The target was the acyl carrier protein from Nannocystis.

Target sequence: MTEAEIARTIHAYYLASYPHLGRTLEYDTDLLNEWFVDSLGIVQTVQFLEDTFAIDVARADIQVDNFHSVRALAAYVRRKLG

Starting minibinder sequence: SKRDEVFFEAILYILPVLEAIKEAGSEEAYEELKEADEEFYEAFREADDFTDEELEELLEEFEEILEEILEEAEQ

The predicted pose of the binder on its target:
């Protein structure tokens, strides 16, 4: 899968998971401070990534640099898929 | 930032607690985890002017709540 295809998949996941926000989600939108993804929401993100892309998300990878936006998550997944 | 570090440290603490709750099969404990996380996140968002020490205290309080939830679920 290309990084662009990965990003579209993650973007759709967040729109479906947070319909109550009533606004568009951009790939660079800050998921933690602007899209209000809480700690449990990040845990659910990890489960989604592992199930959807068949990757293993290491505990050390669960950090803001990888999880702050759809674009960051897509880049992370692309790297894990090798 | 210290805020990001605290937020992601909370996530790392939630992971094993959630796994234990699932193994115990306790829907009640899962709902308590959700409520505790919502309260933590709300307090976290209002903590713009917290010192590093105050942020660590917020995290410690959250971790204590999670431990209590886990203990109840395992009984």
């Amino acid at each position: 899968m290309t990084e662009a295809e990965i990003a579209r998949t993650i973007h759709a996941y967040y729109l479906a998971s947070y319909p109550h926000l009533g606004r568009t989600l951009e790939y660079d939108t800050d998921l933690l401070n602007e899209w209000f993804v809480d700690s449990l929401g990040i845990v659910q993100t990890v489960q989604f990534l592992e199930d959807t892309f068949a990757i293993d998300v290491a505990r050390a990878d669960i950090q803001v640099d990888n999880f702050h936006s759809v674009r960051a998550l897509a880049a992370y997944v692309r790297r894990k898929l090798g | 930032s210290k805020r990001d570090e605290v937020f992601f440290e909370a996530i790392l603490y939630i992971l094993p607690v959630l796994e234990a709750i699932k193994e115990a099969g306790s829907e009640e404990a899962y709902e308590e985890l959700k409520e505790a996380d919502e309260e933590f996140y709300e307090a976290f968002r209002e903590a713009d002017d917290f010192t590093d020490e105050e942020l660590e205290e917020l995290l410690e309080e959250f971790e204590e709540i999670l431990e209590e939830i886990l203990e109840e679920a395992e009984q």

All structures and outcomes here were predicted by computation, and none was measured in an experiment.

## Candidate 1: Ile11

With valine in place of Ile11, in the binder's first helix, the design ranked far better and became the incumbent. Both side chains lay against the target's Ser39 and Ile42, so the contacts alone did not explain the gain. Valine is one carbon smaller and may have let the helices fit more closely.

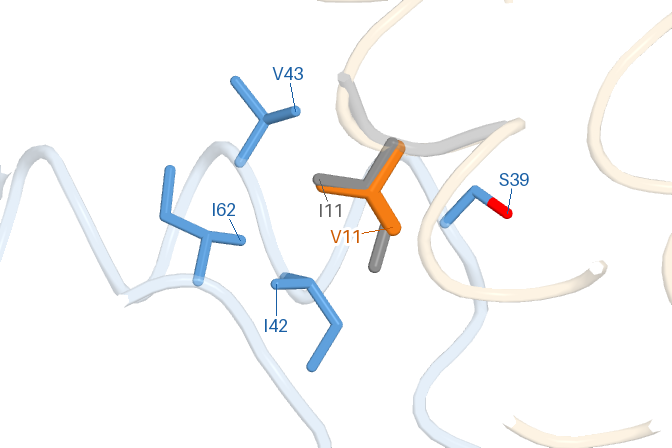
Valine (orange) in place of Ile11 (gray), with the target's Ser39, Ile42, Val43 and Ile62 in blue. The close-ups each come from a single predicted structure, whose polar contacts are dashed; the discussion ignores those that don't recur across predictions.

## Candidate 2: Leu15

Arginine in place of Leu15, a turn further along, was predicted to boost binding and was kept. Arginine preserved leucine's contact with the target's Val43 and added a salt bridge to its Glu50. The position apparently suited a long side chain that could cross a hydrophobic patch and bring a positive charge to its edge.

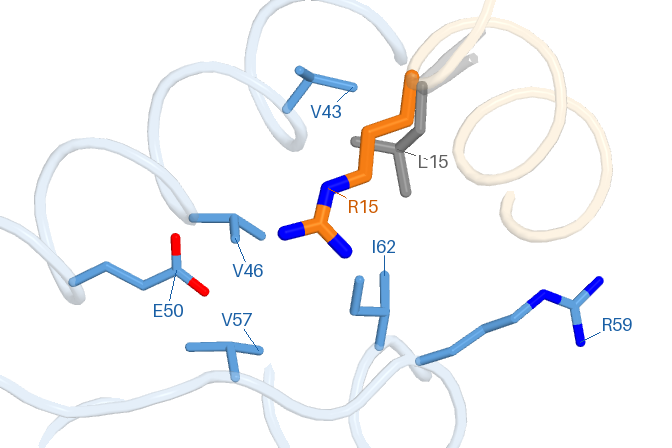
Arginine in place of Leu15, with target residues including Val43, Glu50 and Val57.

## Candidate 3: Phe8 and Asp37

Histidine in place of Phe8 in the first helix, together with glutamine in place of Asp37 in the second, made a far poorer predicted binder. In the incumbent, Phe8 nestled among the target's Leu32, Ile62, Gln63, Val64 and Phe67, while Asp37 hydrogen-bonded to the backbone of target Leu40. The candidate could not be placed reliably on the target and was dropped. A polar ring in a largely hydrophobic pocket was a plausible cause, but neither mutation was tested alone.

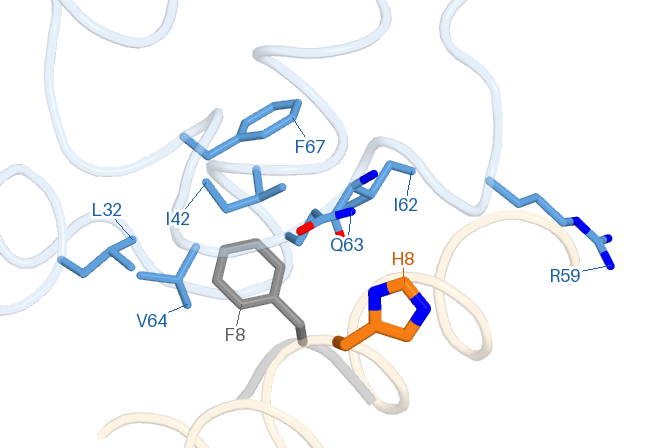
Histidine in place of Phe8, with target residues including Leu32, Ile62, Val64 and Phe67.

## Candidate 4: Asp4

The modelled interface deteriorated with serine in place of Asp4, early in the first helix, so aspartate stayed. Either residue touched the target's Val64, and binder Arg45 even gained a hydrogen bond to the backbone of target Asn33. These contacts left the decline unexplained.

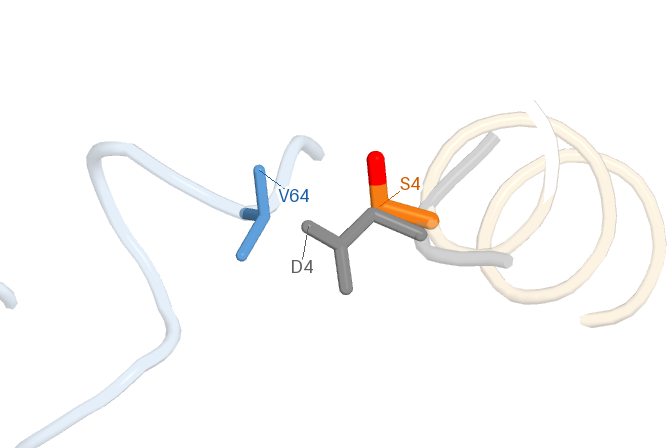
Serine in place of Asp4, beside the target's Val64.

## Candidate 5: Ile21 and Lys22

Valine in place of Ile21 and glutamine in place of Lys22, late in the first helix, gave a better predicted binder, and both were carried forward. Neither original residue had a lasting contact with the target, nor did Val21, but Gln22 hydrogen-bonded to target Gln47.

Elsewhere, binder Phe7 gained a backbone hydrogen bond with target Ser39, binder Val11 reached the target's Val43 and Ile62, and binder Asp37 lost its packing against Ser39. Glutamine amides can both donate and accept hydrogen bonds, so the new pairing may have helped, though the gain belonged to the two mutations jointly.

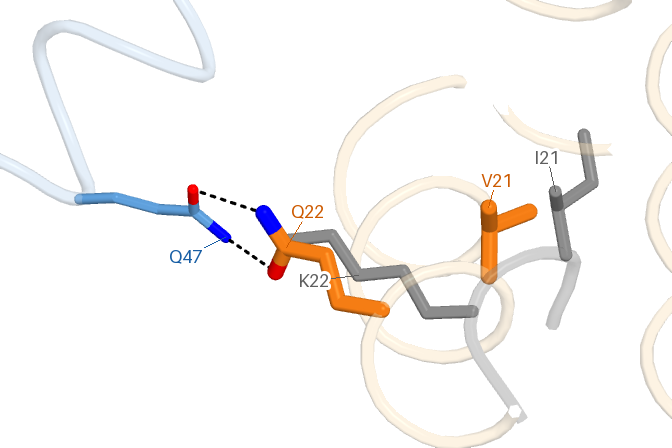
Glutamine in place of Lys22 and valine in place of Ile21, with the target's Gln47.

## Candidate 6: Asp49

Glycine in place of Asp49, in a binder loop, ranked worse and was discarded. Neither residue engaged the target, yet the recent gains at binder Phe7 and Val11 disappeared, while Asp37 returned to target Ser39 with a hydrogen bond. A more flexible loop might have shifted the helices, although the evidence was indirect.

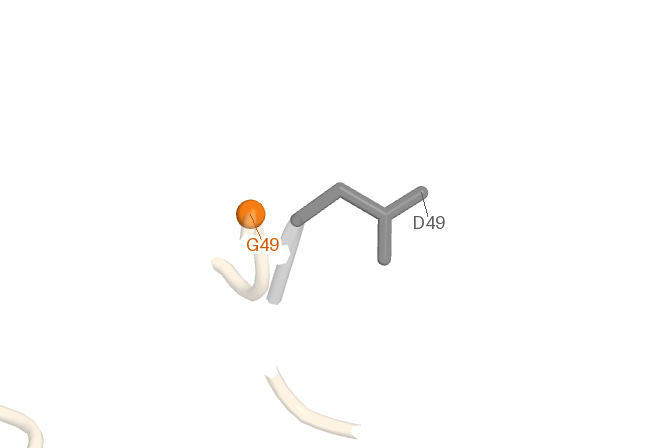
Glycine in place of Asp49, with the old binder overlaid on the new pose and no target residue near enough to draw.

## Candidate 7: Ala24

Leucine in place of Ala24, toward the end of the first helix, left the ranking about level, and the incumbent stood. The position stayed clear of the target. Binder Phe7 lost its hydrogen bond, and Val11 and Ile14 slipped off target Val43, suggesting that these particular contacts could lapse at little cost.

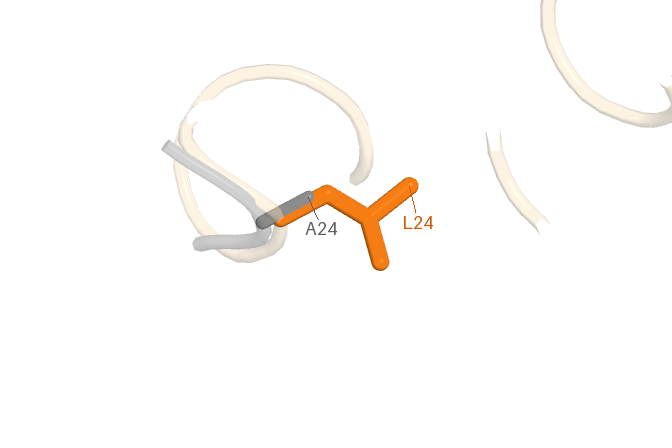
Leucine in place of Ala24, with no target residue close enough to show.

## Candidate 8: Glu61

Predicted binding was essentially unchanged by aspartate in place of Glu61, in the third helix, and the mutation was not adopted. It shortened the side chain but conserved the charge, and neither version made sustained contact with the target.

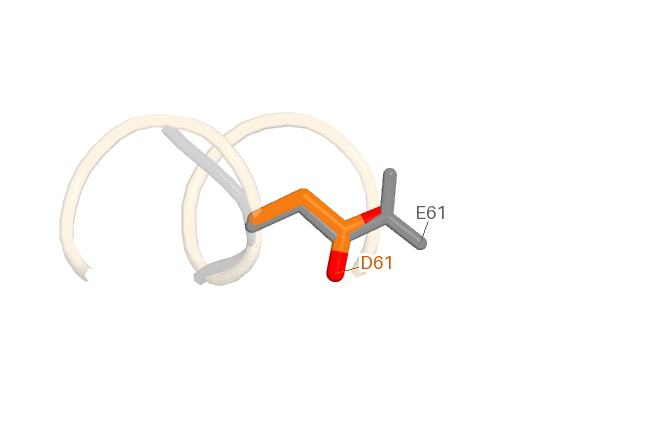
Aspartate in place of Glu61, with no target residue in drawing range.

## Candidate 9: Glu9

A candidate with aspartate in place of Glu9 ranked alongside the incumbent without displacing it. Although next to Phe8 in the binder's first helix, neither acid engaged the target, which probably explained the tolerance.

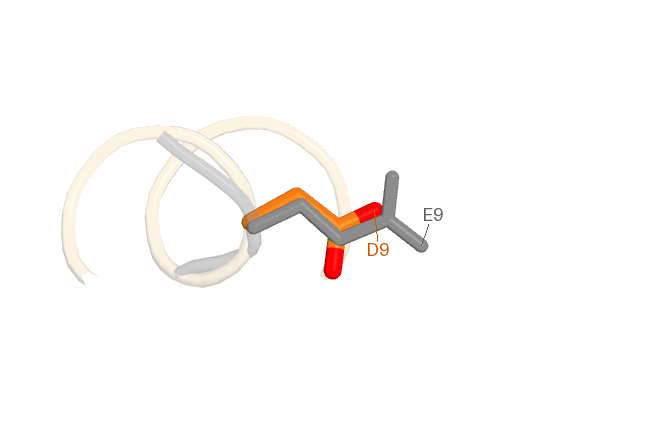
Aspartate in place of Glu9, with no target residue nearby.

## Candidate 10: Leu12

Alanine in place of Leu12, in the first helix, was predicted to diminish binding and was set aside. Leucine rested on the target's Arg59 and Ile62, whereas alanine reached only Arg59. Binder Phe7 also lost its hydrogen bond, and Asp37 its packing against target Asp38. A lone methyl group was probably too small to cover the hydrophobic Ile62.

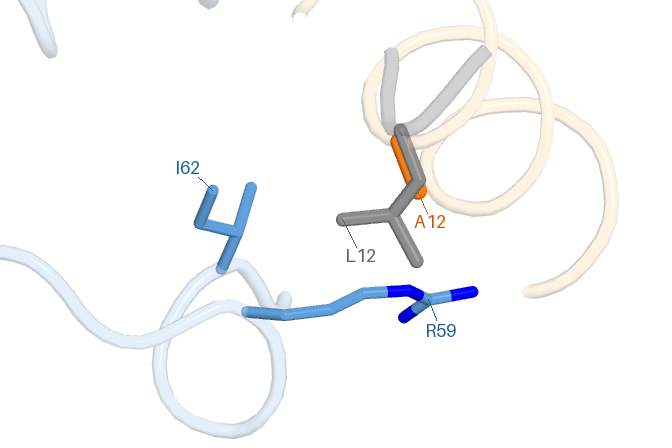
Alanine in place of Leu12, with the target's Arg59 and Ile62.

## Candidate 11: Asp37 and Phe62

Combining alanine in place of Asp37 in the second helix with tyrosine in place of Phe62 in the third made little difference to the ranking, and neither was kept. Alanine only grazed the target, giving up the hydrogen bond to its Leu40 backbone but also removing a negative charge beside its Asp38. Tyrosine hydrogen-bonded to target Ser39, where phenylalanine had made no regular contact. Gains and losses may have cancelled.

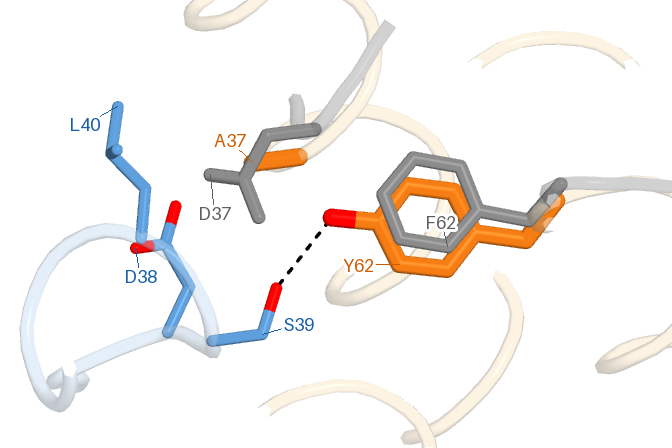
Alanine in place of Asp37 and tyrosine in place of Phe62, with the target's Asp38, Ser39 and Leu40.

## Candidate 12: Phe7

With valine in place of Phe7, in the first helix, the modelled interface deteriorated sharply, and phenylalanine was retained. The ring had spanned the target's Leu32, Asp38, Ser39 and Ile42. Valine kept the backbone hydrogen bond with Ser39 but leaned on target Trp35 instead. Binder Val11 and Leu12 lost target Ile62, and binder Leu18 lost target Leu40, implying that the broad ring helped seat the whole helix.

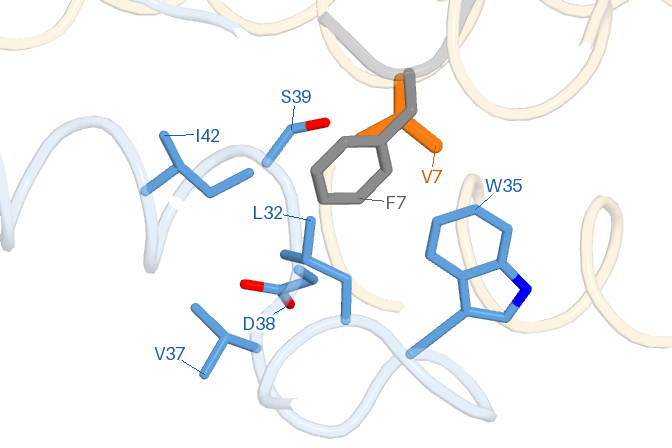
Valine in place of Phe7, with target residues including Leu32, Trp35, Ser39 and Ile42.

## Candidate 13: Lys34 and Phe62

Glutamine in place of Lys34 in the second helix, paired with tyrosine in place of Phe62, gave a design predicted to bind worse, so the incumbent remained. Lysine and glutamine both merely brushed target Leu40. This time tyrosine found no stable partner on the target, and binder Val11 lost target Val43. These small shifts offered no clear explanation, and neither mutation could be singled out.

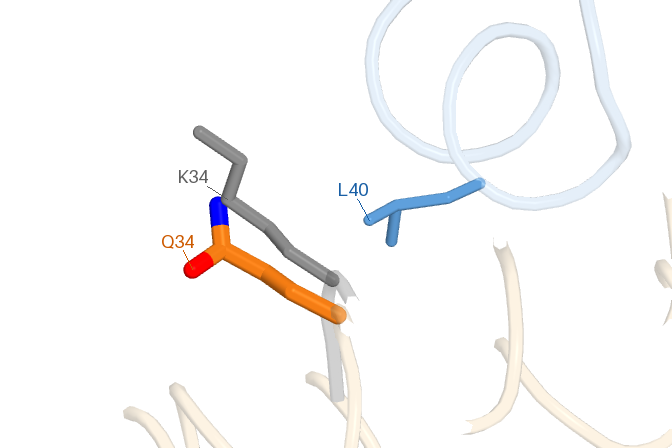
Glutamine in place of Lys34, near the target's Leu40.

## Candidate 14: Leu33

Tryptophan in place of Leu33, in the second helix, ranked far worse and was rejected. Leucine had only skimmed target Leu40, and with tryptophan no dependable arrangement of the complex emerged. The bulky indole may have crowded the interface or the binder's own core.

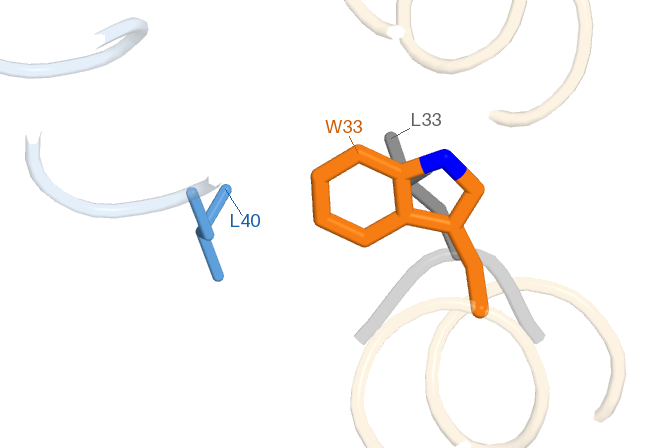
Tryptophan in place of Leu33, with the target's Leu40.

## Candidate 15: Asp37

Glutamate in place of Asp37 yielded a comparable predicted binder and was not carried forward. The longer acid kept the hydrogen bond to the target's Leu40 backbone and added another to that of Ser39, but still sat near the like charge of target Asp38. Binder Leu18 also lost Leu40, perhaps offsetting the extra bonding.

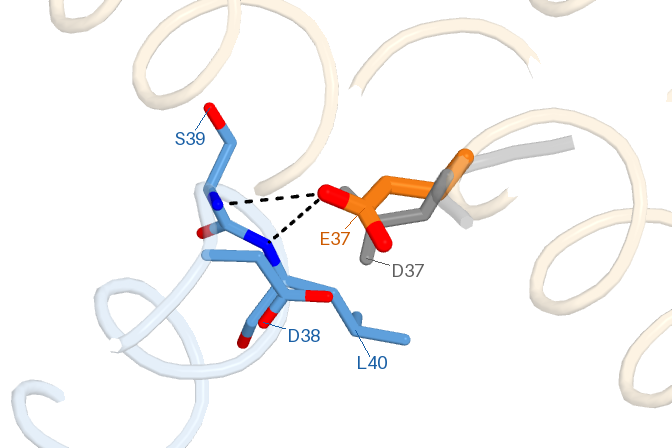
Glutamate in place of Asp37, with the target's Asp38, Ser39 and Leu40.

## Candidate 16: Ala24 and Thr51

The ranking held roughly steady with leucine in place of Ala24 and serine in place of the loop residue Thr51, leaving the incumbent unchanged. Neither position engaged the target before or after. Contacts elsewhere shifted much as with Leu24 alone, so serine appeared to add little.

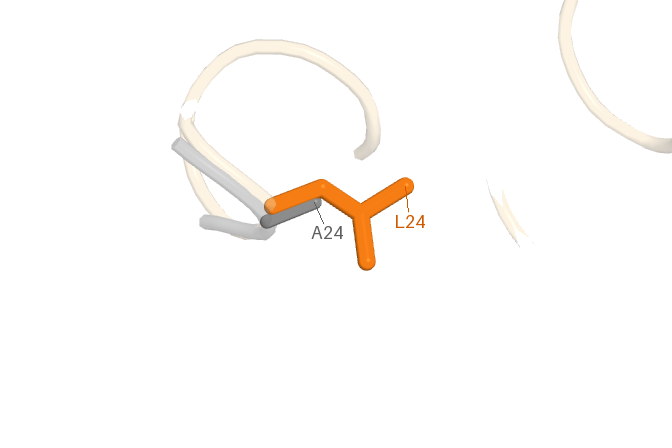
Leucine in place of Ala24, with no target residue close enough to appear.

## Candidate 17: Leu18

Tyrosine in place of Leu18, in the first helix, produced a poorer predicted binder and was not retained. It kept leucine's contacts with the target's Leu40 and Val43 and added a hydrogen bond to its Gln47. However, binder Val11 lost target Val43 and Ile62, and binder Phe7 lost its hydrogen bond. The larger ring may have nudged the helix out of its best fit.

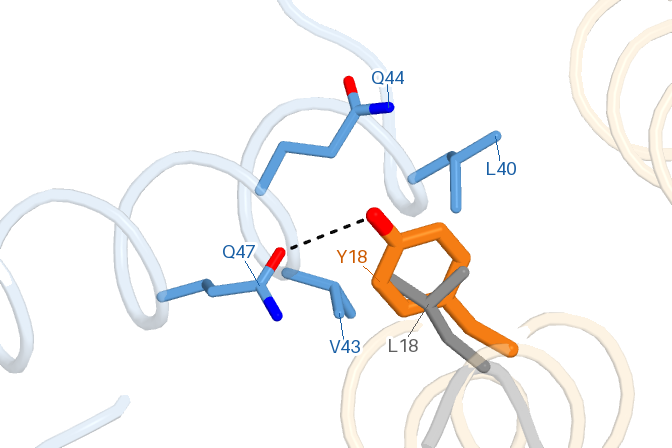
Tyrosine in place of Leu18, with the target's Leu40, Val43, Gln44 and Gln47.

## The best design

Candidate 5 was the best overall and ranked far better than the start, with a confidently predicted interface. It carried valine in place of Ile11, arginine in place of Leu15, valine in place of Ile21 and glutamine in place of Lys22.

Final sequence: SKRDEVFFEAVLYIRPVLEAVQEAGSEEAYEELKEADEEFYEAFREADDFTDEELEELLEEFEEILEEILEEAEQ

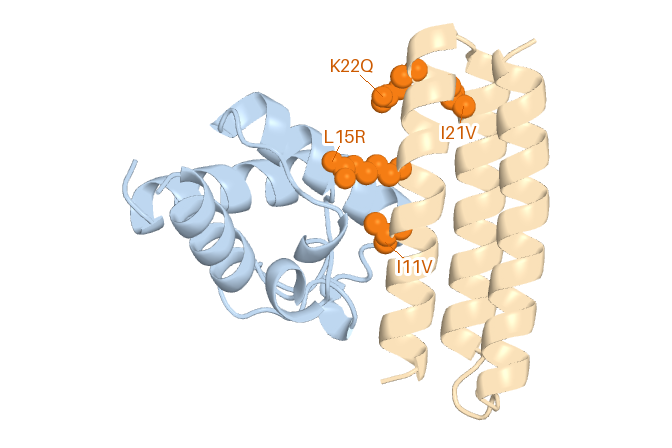
The final complex, with the target pale blue, the binder pale orange and side chains that differ from the start as orange spheres.

## What the predictions favored

The predictions favored a first helix with closely fitted hydrophobic side chains over the target's Leu32, Leu40, Ile42, Val43 and Ile62. On the binder, that meant phenylalanine at 7, valine at 11 and leucine at 12 and 18. Phenylalanine at 8 probably mattered too, though it was changed only in a pair. At the rim, binder Arg15 reached target Glu50, and binder Gln22, introduced with Val21, reached target Gln47. Aspartate was preferred to serine at binder position 4.

The binder's second helix added Tyr30 against target Gln44, and Tyr41 and Arg45 against target Phe36, none of which was varied. Binder position 37 accepted either acid, so relief or addition of a single interaction there was no guarantee of progress.

The predictions argued against shrinking binder Phe7 or Leu12, putting large rings at 18 or 33, or placing glycine at loop position 49. An extra hydrogen bond did not by itself make a better predicted binder, and side-chain fit appeared to matter more.